Designing a minibinder against a DUF1902 domain-containing protein

This site on a DUF1902 domain-containing protein from Devosiaceae poses a mixed chemical problem. A helix presents leucine and alanine among charges of both signs, beside a loop rich in glutamate. A binder must cover nonpolar surface while accommodating polar groups that would otherwise face water.

All structures and binding outcomes here are computed predictions, not measurements.

Target sequence: MSHFRTFTGDEPAGTIIVRLVSGEDGPRAFIRQVSDPSDEAEESIEQSEQLAVEEALALARNKAANIEGGAEIVIDLGPEAEWDERWGRLA

Starting binder, 86 residues: GLSLKEKIERVMEIIEKLADKFDVEKVDIDVDDEYNLVLFEIEVLVENYDELREFIRQLRGLGVVAIIQITKKGDIYIHIIYFFVR

Modelled complex:
């Protein structure tokens, strides 16, 4: 079972943030990564459809695993979004 | 409907066909057993967006195209396409 923590707004560079929103057909999610201003590579321009929550979480885990040293995944709950414990534990 | 294995095989056939037309730098497949889905990551060098649009259209016929990221390394633009199969 995956464990995630809640977004605080002070996340270090490299942190992967999954923002949950309440969509017309149920919960949806966006994924982004906190920029590292010292990185020579320019940051990607995210052009995405809203994801199902499990798709966003799977992508976040994949991105975190591909970062040297690993990266933390944090959850940013939108105003009307609710966490579903089937997705894992949120602290 | 198609099994997950059959869906993956169909996706691979489309990717292989399109790799003959595009400069595909990477194809990565990640199975997520917790959420019961397969994630594809494809990195492409794109100089013609009409061709990329056609590529995306074919992938959408098989599943959801979730994210297109554009990463610039020096003077090169790399398009990273993620999509999911379940």
């Amino acid at each position: 079972m995956s464990h995630f923590r809640t977004f605080t707004g002070d996340e270090p560079a490299g942190t992967i943030i999954v923002r949950l929103v309440s969509g017309e057909d149920g919960p949806r999610a966006f994924i982004r990564q906190v920029s590292d201003p010292s990185d020579e590579a320019e940051e990607s321009i995210e052009q995405s459809e809203q994801l199902a929550v499990e798709e966003a979480l799977a992508l976040a885990r994949n991105k975190a695993a591909n970062i040297e040293g690993g990266a933390e995944i944090v959850i940013d709950l939108g105003p009307e979004a609710e966490w579903d414990e089937r997705w894992g534990r949120l602290a | 409907g198609l099994s997950l294995k059959e869906k993956i095989e169909r996706v691979m056939e489309i990717i292989e066909k399109l790799a003959d037309k595009f400069d595909v730098e990477k194809v990565d497949i990640d199975v997520d057993d917790e959420y019961n889905l397969v994630l594809f990551e494809i990195e492409v060098l794109v100089e013609n967006y009409d061709e990329l649009r056609e590529f995306i259209r074919q992938l959408r016929g098989l599943g959801v195209v979730a994210i297109i990221q554009i990463t610039k390394k020096g003077d090169i633009y790399i398009h990273i396409i993620y999509f999911f199969v379940r």

Each design edits the running best, initially the starting binder, and is compared with it. Edited residues always belong to the binder.

1. Could p.Arg60Lys + p.Ala66Val + p.Phe84Lys weaken the interaction? Arg60 pairs with target Glu49, Ala66 touches target Leu51, and Phe84 rests on target Glu55 and Leu59. Prediction: Yes, it likely weakens greatly, so the starting binder stays. No reliable bound arrangement emerges. Placing a charge against target Leu59 may be costly, but the edits cannot be separated.

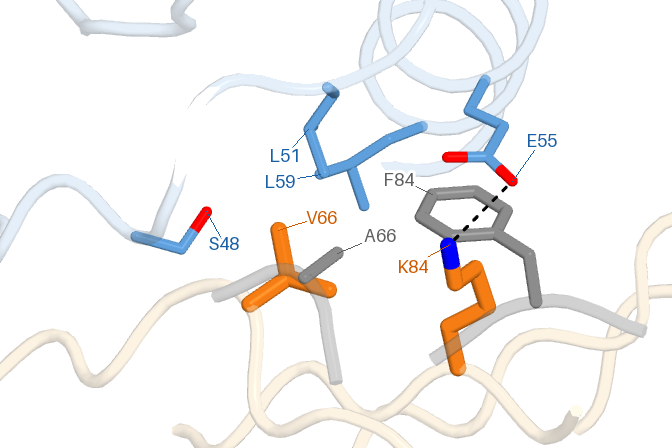
Edits p.Ala66Val + p.Phe84Lys with target Leu51, Glu55 and Leu59; old side chains are gray, new ones orange and target residues blue. Each close-up shows one of several predicted models, with close polar atoms joined by dashes; the description keeps to bonds found in a majority of the models.

2. Should we expect p.Leu18Ile + p.Gln69Glu + p.Ile70Val to boost binding? Gln69 touches target Ser44 and hydrogen-bonds to target Lys63, Ile70 grazes the acidic loop, and Leu18 has no steady contact. Prediction: Yes, a boost is likely, and all three edits carry forward. Glu69 forms a salt bridge with target Lys63, while Ile18 and Val70 make no steady contact. The charge pair may contribute, without necessarily being essential.

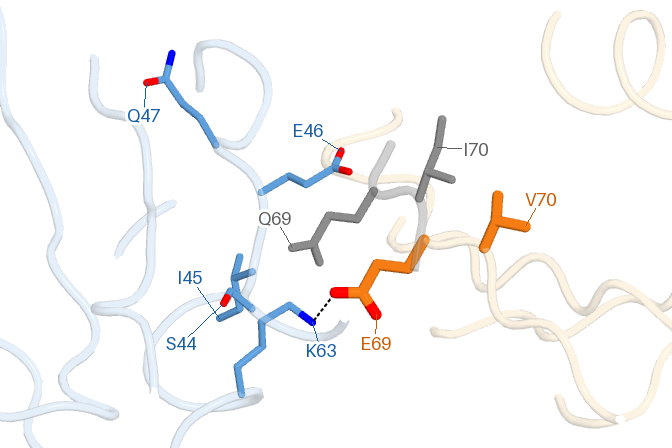
Edits p.Gln69Glu + p.Ile70Val with target Ser44, Ile45 and Lys63.

3. Does p.Asp32Glu + p.Val44Leu + p.Arg60Leu improve binding, or is it a liability? Asp32 touches target Ala58 and pairs with target Arg61; the other two have no steady contact in the running best. Prediction: It is a liability, and is dropped. Glu32 keeps both contacts and neither leucine engages, but binder Glu34 loses its hydrogen bond to the backbone of target Ser2. The longer acid may nudge the adjoining binder loop.

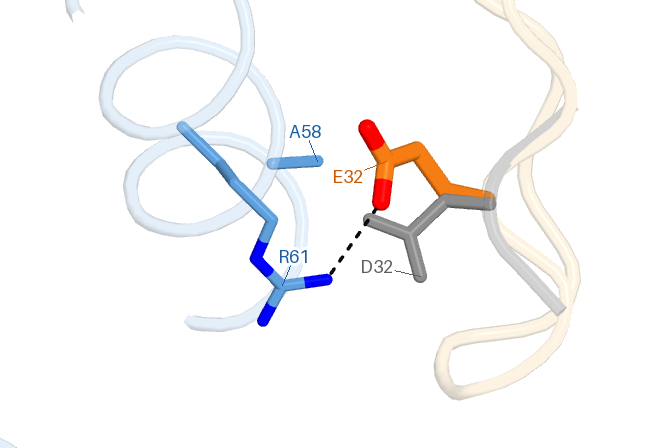
Edit p.Asp32Glu with target Ala58 and Arg61.

4. Does p.Tyr35Trp + p.Val64Phe + p.Phe84Trp damage binding? Tyr35 nestles among target Glu54, Leu57, Ala58, Arg61 and Trp87, hydrogen-bonding to the last one's backbone. Val64 touches target Leu51, and Phe84 covers the target helix. Prediction: It does, severely, and the running best stays. The model finds no dependable complex. Three larger side chains may overcrowd the interface.

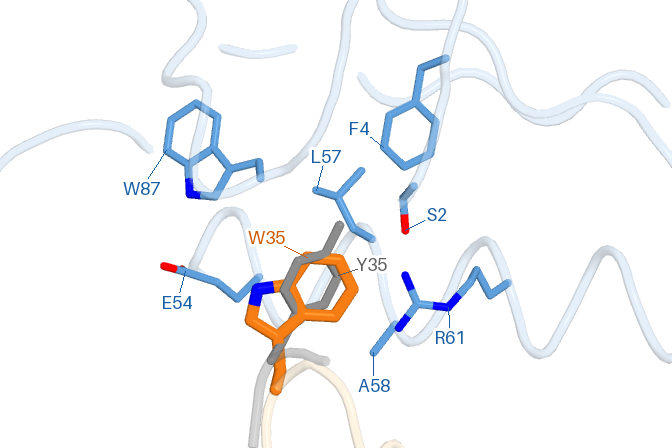
Edit p.Tyr35Trp with target Leu57, Arg61 and Trp87.

5. Is this binder improved by p.Tyr49Arg + p.Phe83Ile? Neither Tyr49, in the second helix, nor Phe83, in the fourth strand, steadily touches the target. Prediction: It appears so, and both edits carry forward. Arg49 pairs with target Glu46, while Ile83 makes no steady contact. Binder Val65 and Ile67 gain contacts as Ala66 loses its own. Either charge complementarity or a resettled third strand could explain the gain.

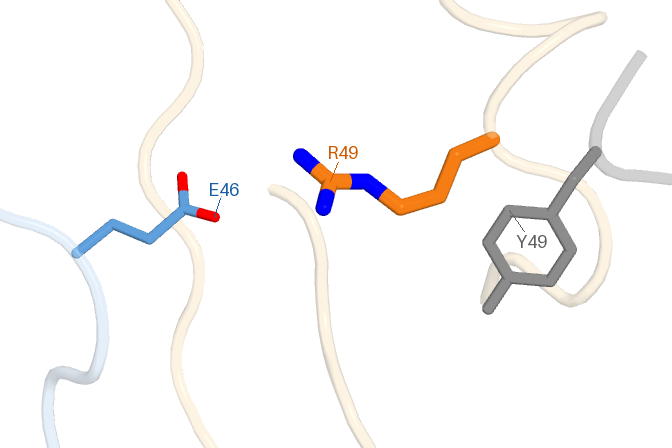
Edit p.Tyr49Arg with target Glu46.

6. Is binding lost with p.Asp28His + p.Tyr35Ser + p.Phe84His? Asp28 brushes target Asn62 and Asn66, Tyr35 spans the target's helix and Trp87, and Phe84 covers target Leu51, Glu55 and Leu59. Prediction: Yes, binding declines sharply, and the edits are dropped. Ser35 only hydrogen-bonds to target Arg61. His84 hydrogen-bonds to target Glu55 but leaves Leu51, and His28 has no steady partner. The new polar bonds probably cannot replace the lost aromatic packing.

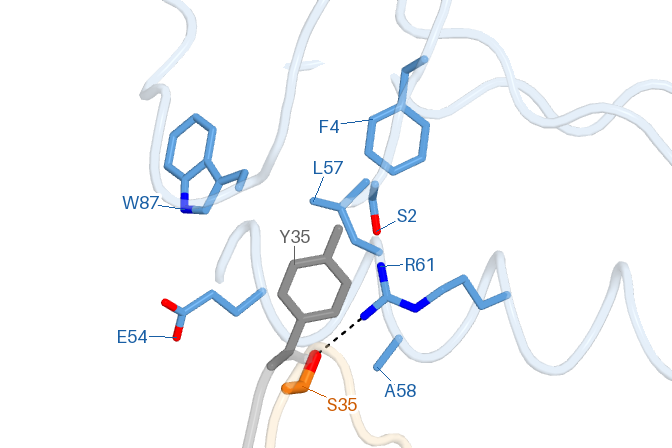
Edit p.Tyr35Ser with target Leu57, Arg61 and Trp87.

7. Could p.Arg53Tyr + p.Thr71Ile + p.Arg86Gln weaken the interaction? Arg53 has no steady contact, Thr71 skims the target's acidic loop, and Arg86 pairs with target Glu55. Prediction: Unlikely; it should stay similar, so the running best remains. Ile71 rests on target Glu42, Tyr53 grazes target Glu46, and Gln86 gives up the salt bridge. These changes may be minor or may cancel.

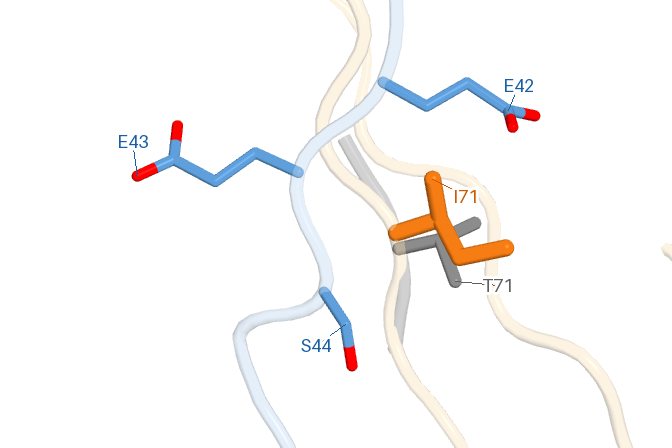
Edit p.Thr71Ile with target Glu42, Glu43 and Ser44.

8. Should we expect p.Lys26Ile + p.Glu34Lys + p.Ile68Pro to boost binding? Glu34 touches target Met1, hydrogen-bonds to target Ser2 and pairs with target Arg61. Lys26 and Ile68 make only glancing contacts. Prediction: No, expect a steep decline; the edits are dropped. Lys34 loses that network, Ile26 has no steady contact, and Pro68 brushes target Glu46. Repulsion from target Arg61 is plausible, and proline may also distort the third strand.

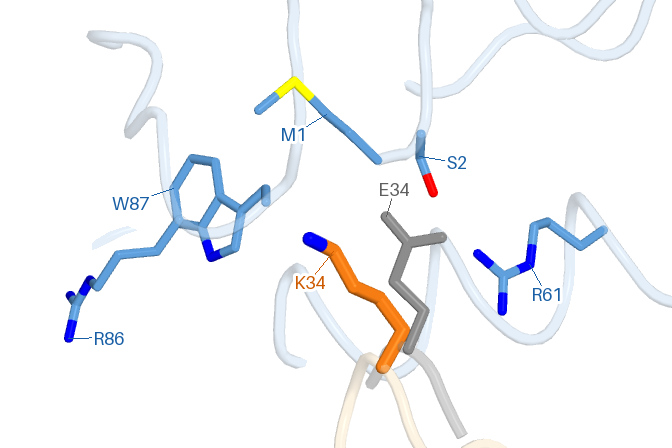
Edit p.Glu34Lys with target Met1, Ser2 and Arg61.

9. Does p.Thr71Arg + p.Tyr82Phe improve binding, or is it a liability? Thr71 skims the acidic loop, while Tyr82 touches target Leu59 and hydrogen-bonds to target Lys63. Prediction: Neither; it is neutral and is not kept. Arg71 pairs with target Glu42, and Phe82 keeps only the leucine contact. The hydroxyl seems dispensable, unless the new salt bridge offsets its loss.

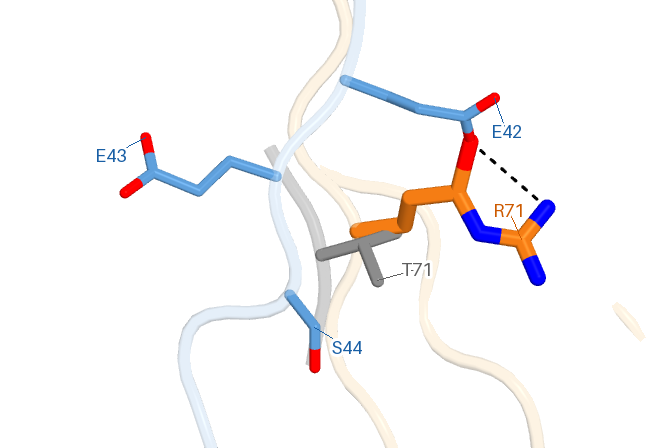
Edit p.Thr71Arg with target Glu42, Glu43 and Ser44.

10. Does p.Glu34Trp + p.Tyr35His damage binding? Together, these loop residues engage the target's amino terminus, helix and Trp87. Prediction: It does; binding suffers greatly, and the running best stays. Trp34 lies against target Arg86, Trp87 and Gly88 instead, while His35 keeps only target Glu54. The added bulk apparently cannot replace the loop's polar bonds and close fit.

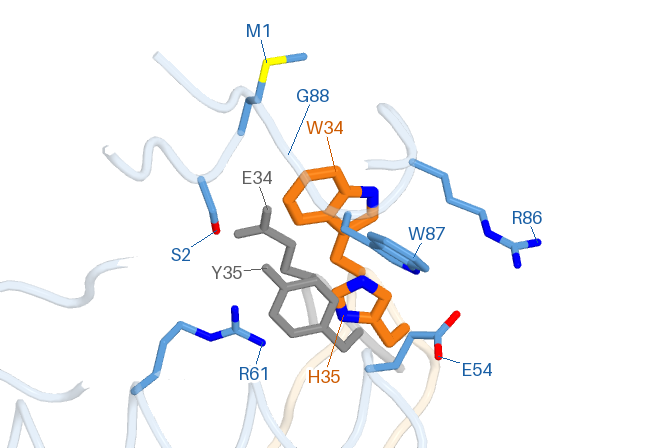
Edits p.Glu34Trp + p.Tyr35His with target Ser2, Glu54, Arg61 and Trp87.

11. Is this binder improved by p.Leu37Ile + p.Ile67Met? Leu37 touches target Glu55 and Ala58, and Ile67 touches target Glu49 and Leu51. Prediction: It appears not; little changes, and neither edit is kept. Ile37 adds target Glu54 and Met67 reaches target Leu59, while binder Glu34 loses packing against target Arg61. Both strand positions seem to tolerate similar nonpolar side chains.

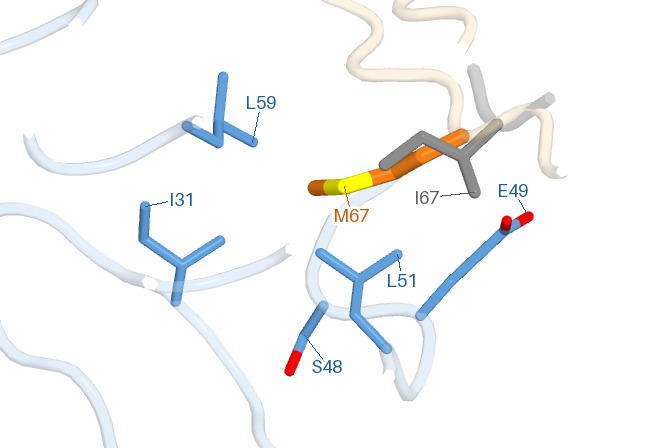
Edit p.Ile67Met with target Glu49, Leu51 and Leu59.

12. Is binding lost with p.Glu69Ile + p.Val70Lys? Glu69 pairs with target Lys63. Val70 touches target Glu46 and shares a backbone hydrogen bond with target Ile45. Prediction: No, it is preserved, though the running best stays. Ile69 trades the salt bridge for packing against target Ile45, and Lys70 merely grazes target Glu46. Nonpolar contact may compensate for the lost bonds.

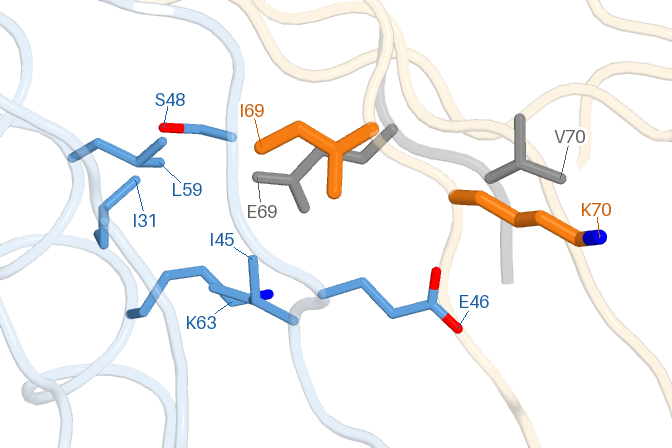
Edits p.Glu69Ile + p.Val70Lys with target Ile45, Glu46 and Lys63.

13. Could p.Asp30Asn + p.Arg49Tyr + p.Val70His weaken the interaction? Asp30 hydrogen-bonds to target Asn62, Arg49 pairs with target Glu46, and Val70 holds target Ile45 and Glu46. Prediction: Unlikely; it should stay similar, and nothing carries forward. Those contacts fade, but His70 makes a backbone hydrogen bond with target Ser44, and binder Glu41 bonds to target Asn62. The Arg49 salt bridge therefore seems replaceable.

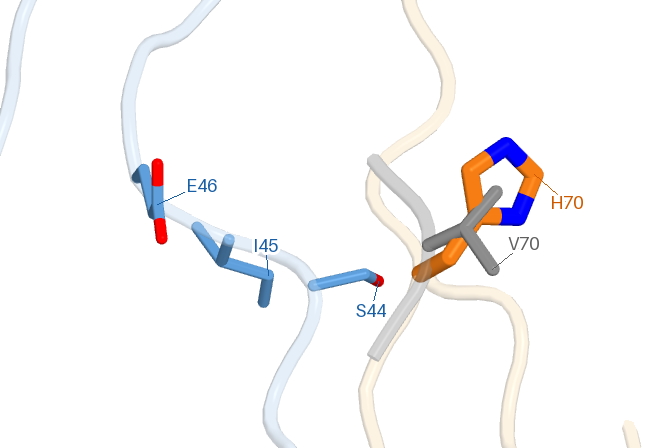
Edit p.Val70His with target Ser44, Ile45 and Glu46.

14. Should we expect p.Asp33Pro + p.Leu37Ile + p.Asp50Glu to boost binding? Only Leu37 has steady contacts, with target Glu55 and Ala58. Prediction: No, expect little change; the running best remains. Ile37 keeps only target Glu55, binder Arg86 gains a salt bridge to target Glu54, and Pro33 and Glu50 stay unengaged. These shifts are probably too small to matter.

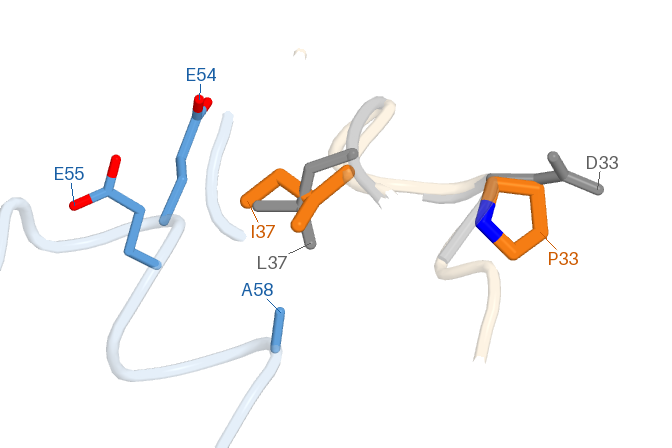
Edits p.Asp33Pro + p.Leu37Ile with target Glu54, Glu55 and Ala58.

15. Does p.Ile67Phe + p.Glu69Asp improve binding, or is it a liability? Ile67 touches target Glu49 and Leu51, and Glu69 pairs with target Lys63. Prediction: It is a liability, and is dropped. Phe67 keeps both partners, Asp69 only brushes the acidic loop, and binder Val65 leaves target Glu55. Unlike Ile69, the short acid gains no packing for the lost bridge, which may explain the decline, as may the bulkier Phe67.

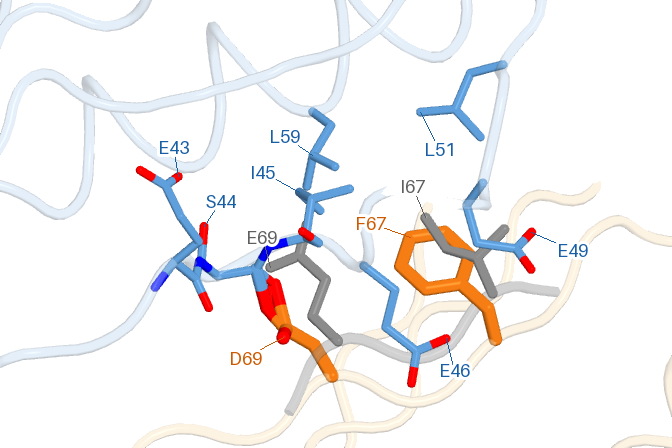
Edits p.Ile67Phe + p.Glu69Asp with target Ile45, Glu49 and Leu51.

16. Does p.Glu13Lys + p.Leu62Val + p.Tyr77Lys damage binding? Tyr77 rests on target Ile45, while the two helical residues have no steady contact. Prediction: It does not; binding is stable, and the running best stays. None of the new residues engages the target steadily, suggesting that the Tyr77 contact contributes little.

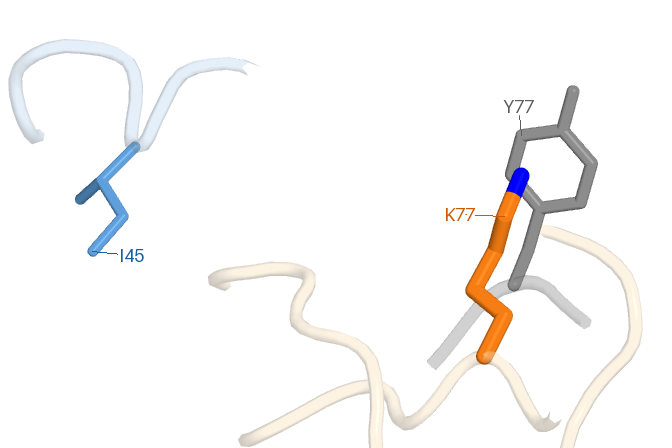
Edit p.Tyr77Lys with target Ile45.

The overall best is design 5, carrying p.Leu18Ile + p.Tyr49Arg + p.Gln69Glu + p.Ile70Val + p.Phe83Ile. It is predicted to bind far better than the starting binder, with a confidently modelled interface.

Final sequence: GLSLKEKIERVMEIIEKIADKFDVEKVDIDVDDEYNLVLFEIEVLVENRDELREFIRQLRGLGVVAIIEVTKKGDIYIHIIYIFVR

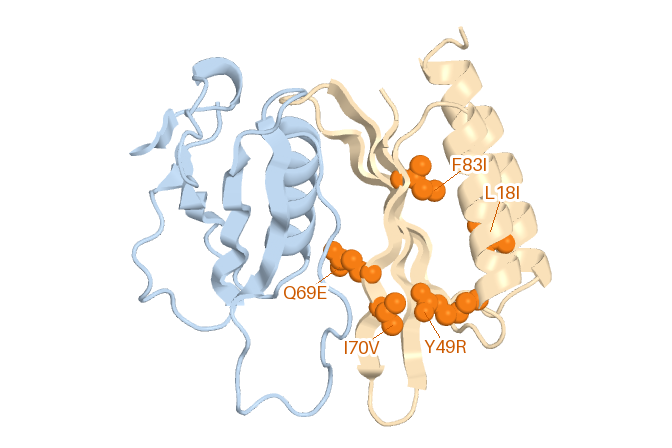
The final complex, with the target pale blue, the binder pale orange and side chains that differ from the start as orange spheres.

What does this target want? The predictions favor binder Glu34 against target Ser2 and Arg61, binder Tyr35 between the target's helix and Trp87, and binder Phe84 over target Leu51 and Leu59. Every design altering one of these fares far worse, although none is changed alone. Around them, the models support a short acid at binder position 32, flexible or branched nonpolar residues at 37 and 67, and an aromatic ring at 82.

Near the acidic loop, the predictions allow more freedom. Binder Glu69 can pair with target Lys63 and binder Arg49 with target Glu46, but some designs lacking one of these bridges do about as well. The predictions disfavor combinations that reverse the charge at binder position 34, resize or charge the aromatic anchors, lengthen the acid at 32, shorten the one at 69, or put proline in the third strand.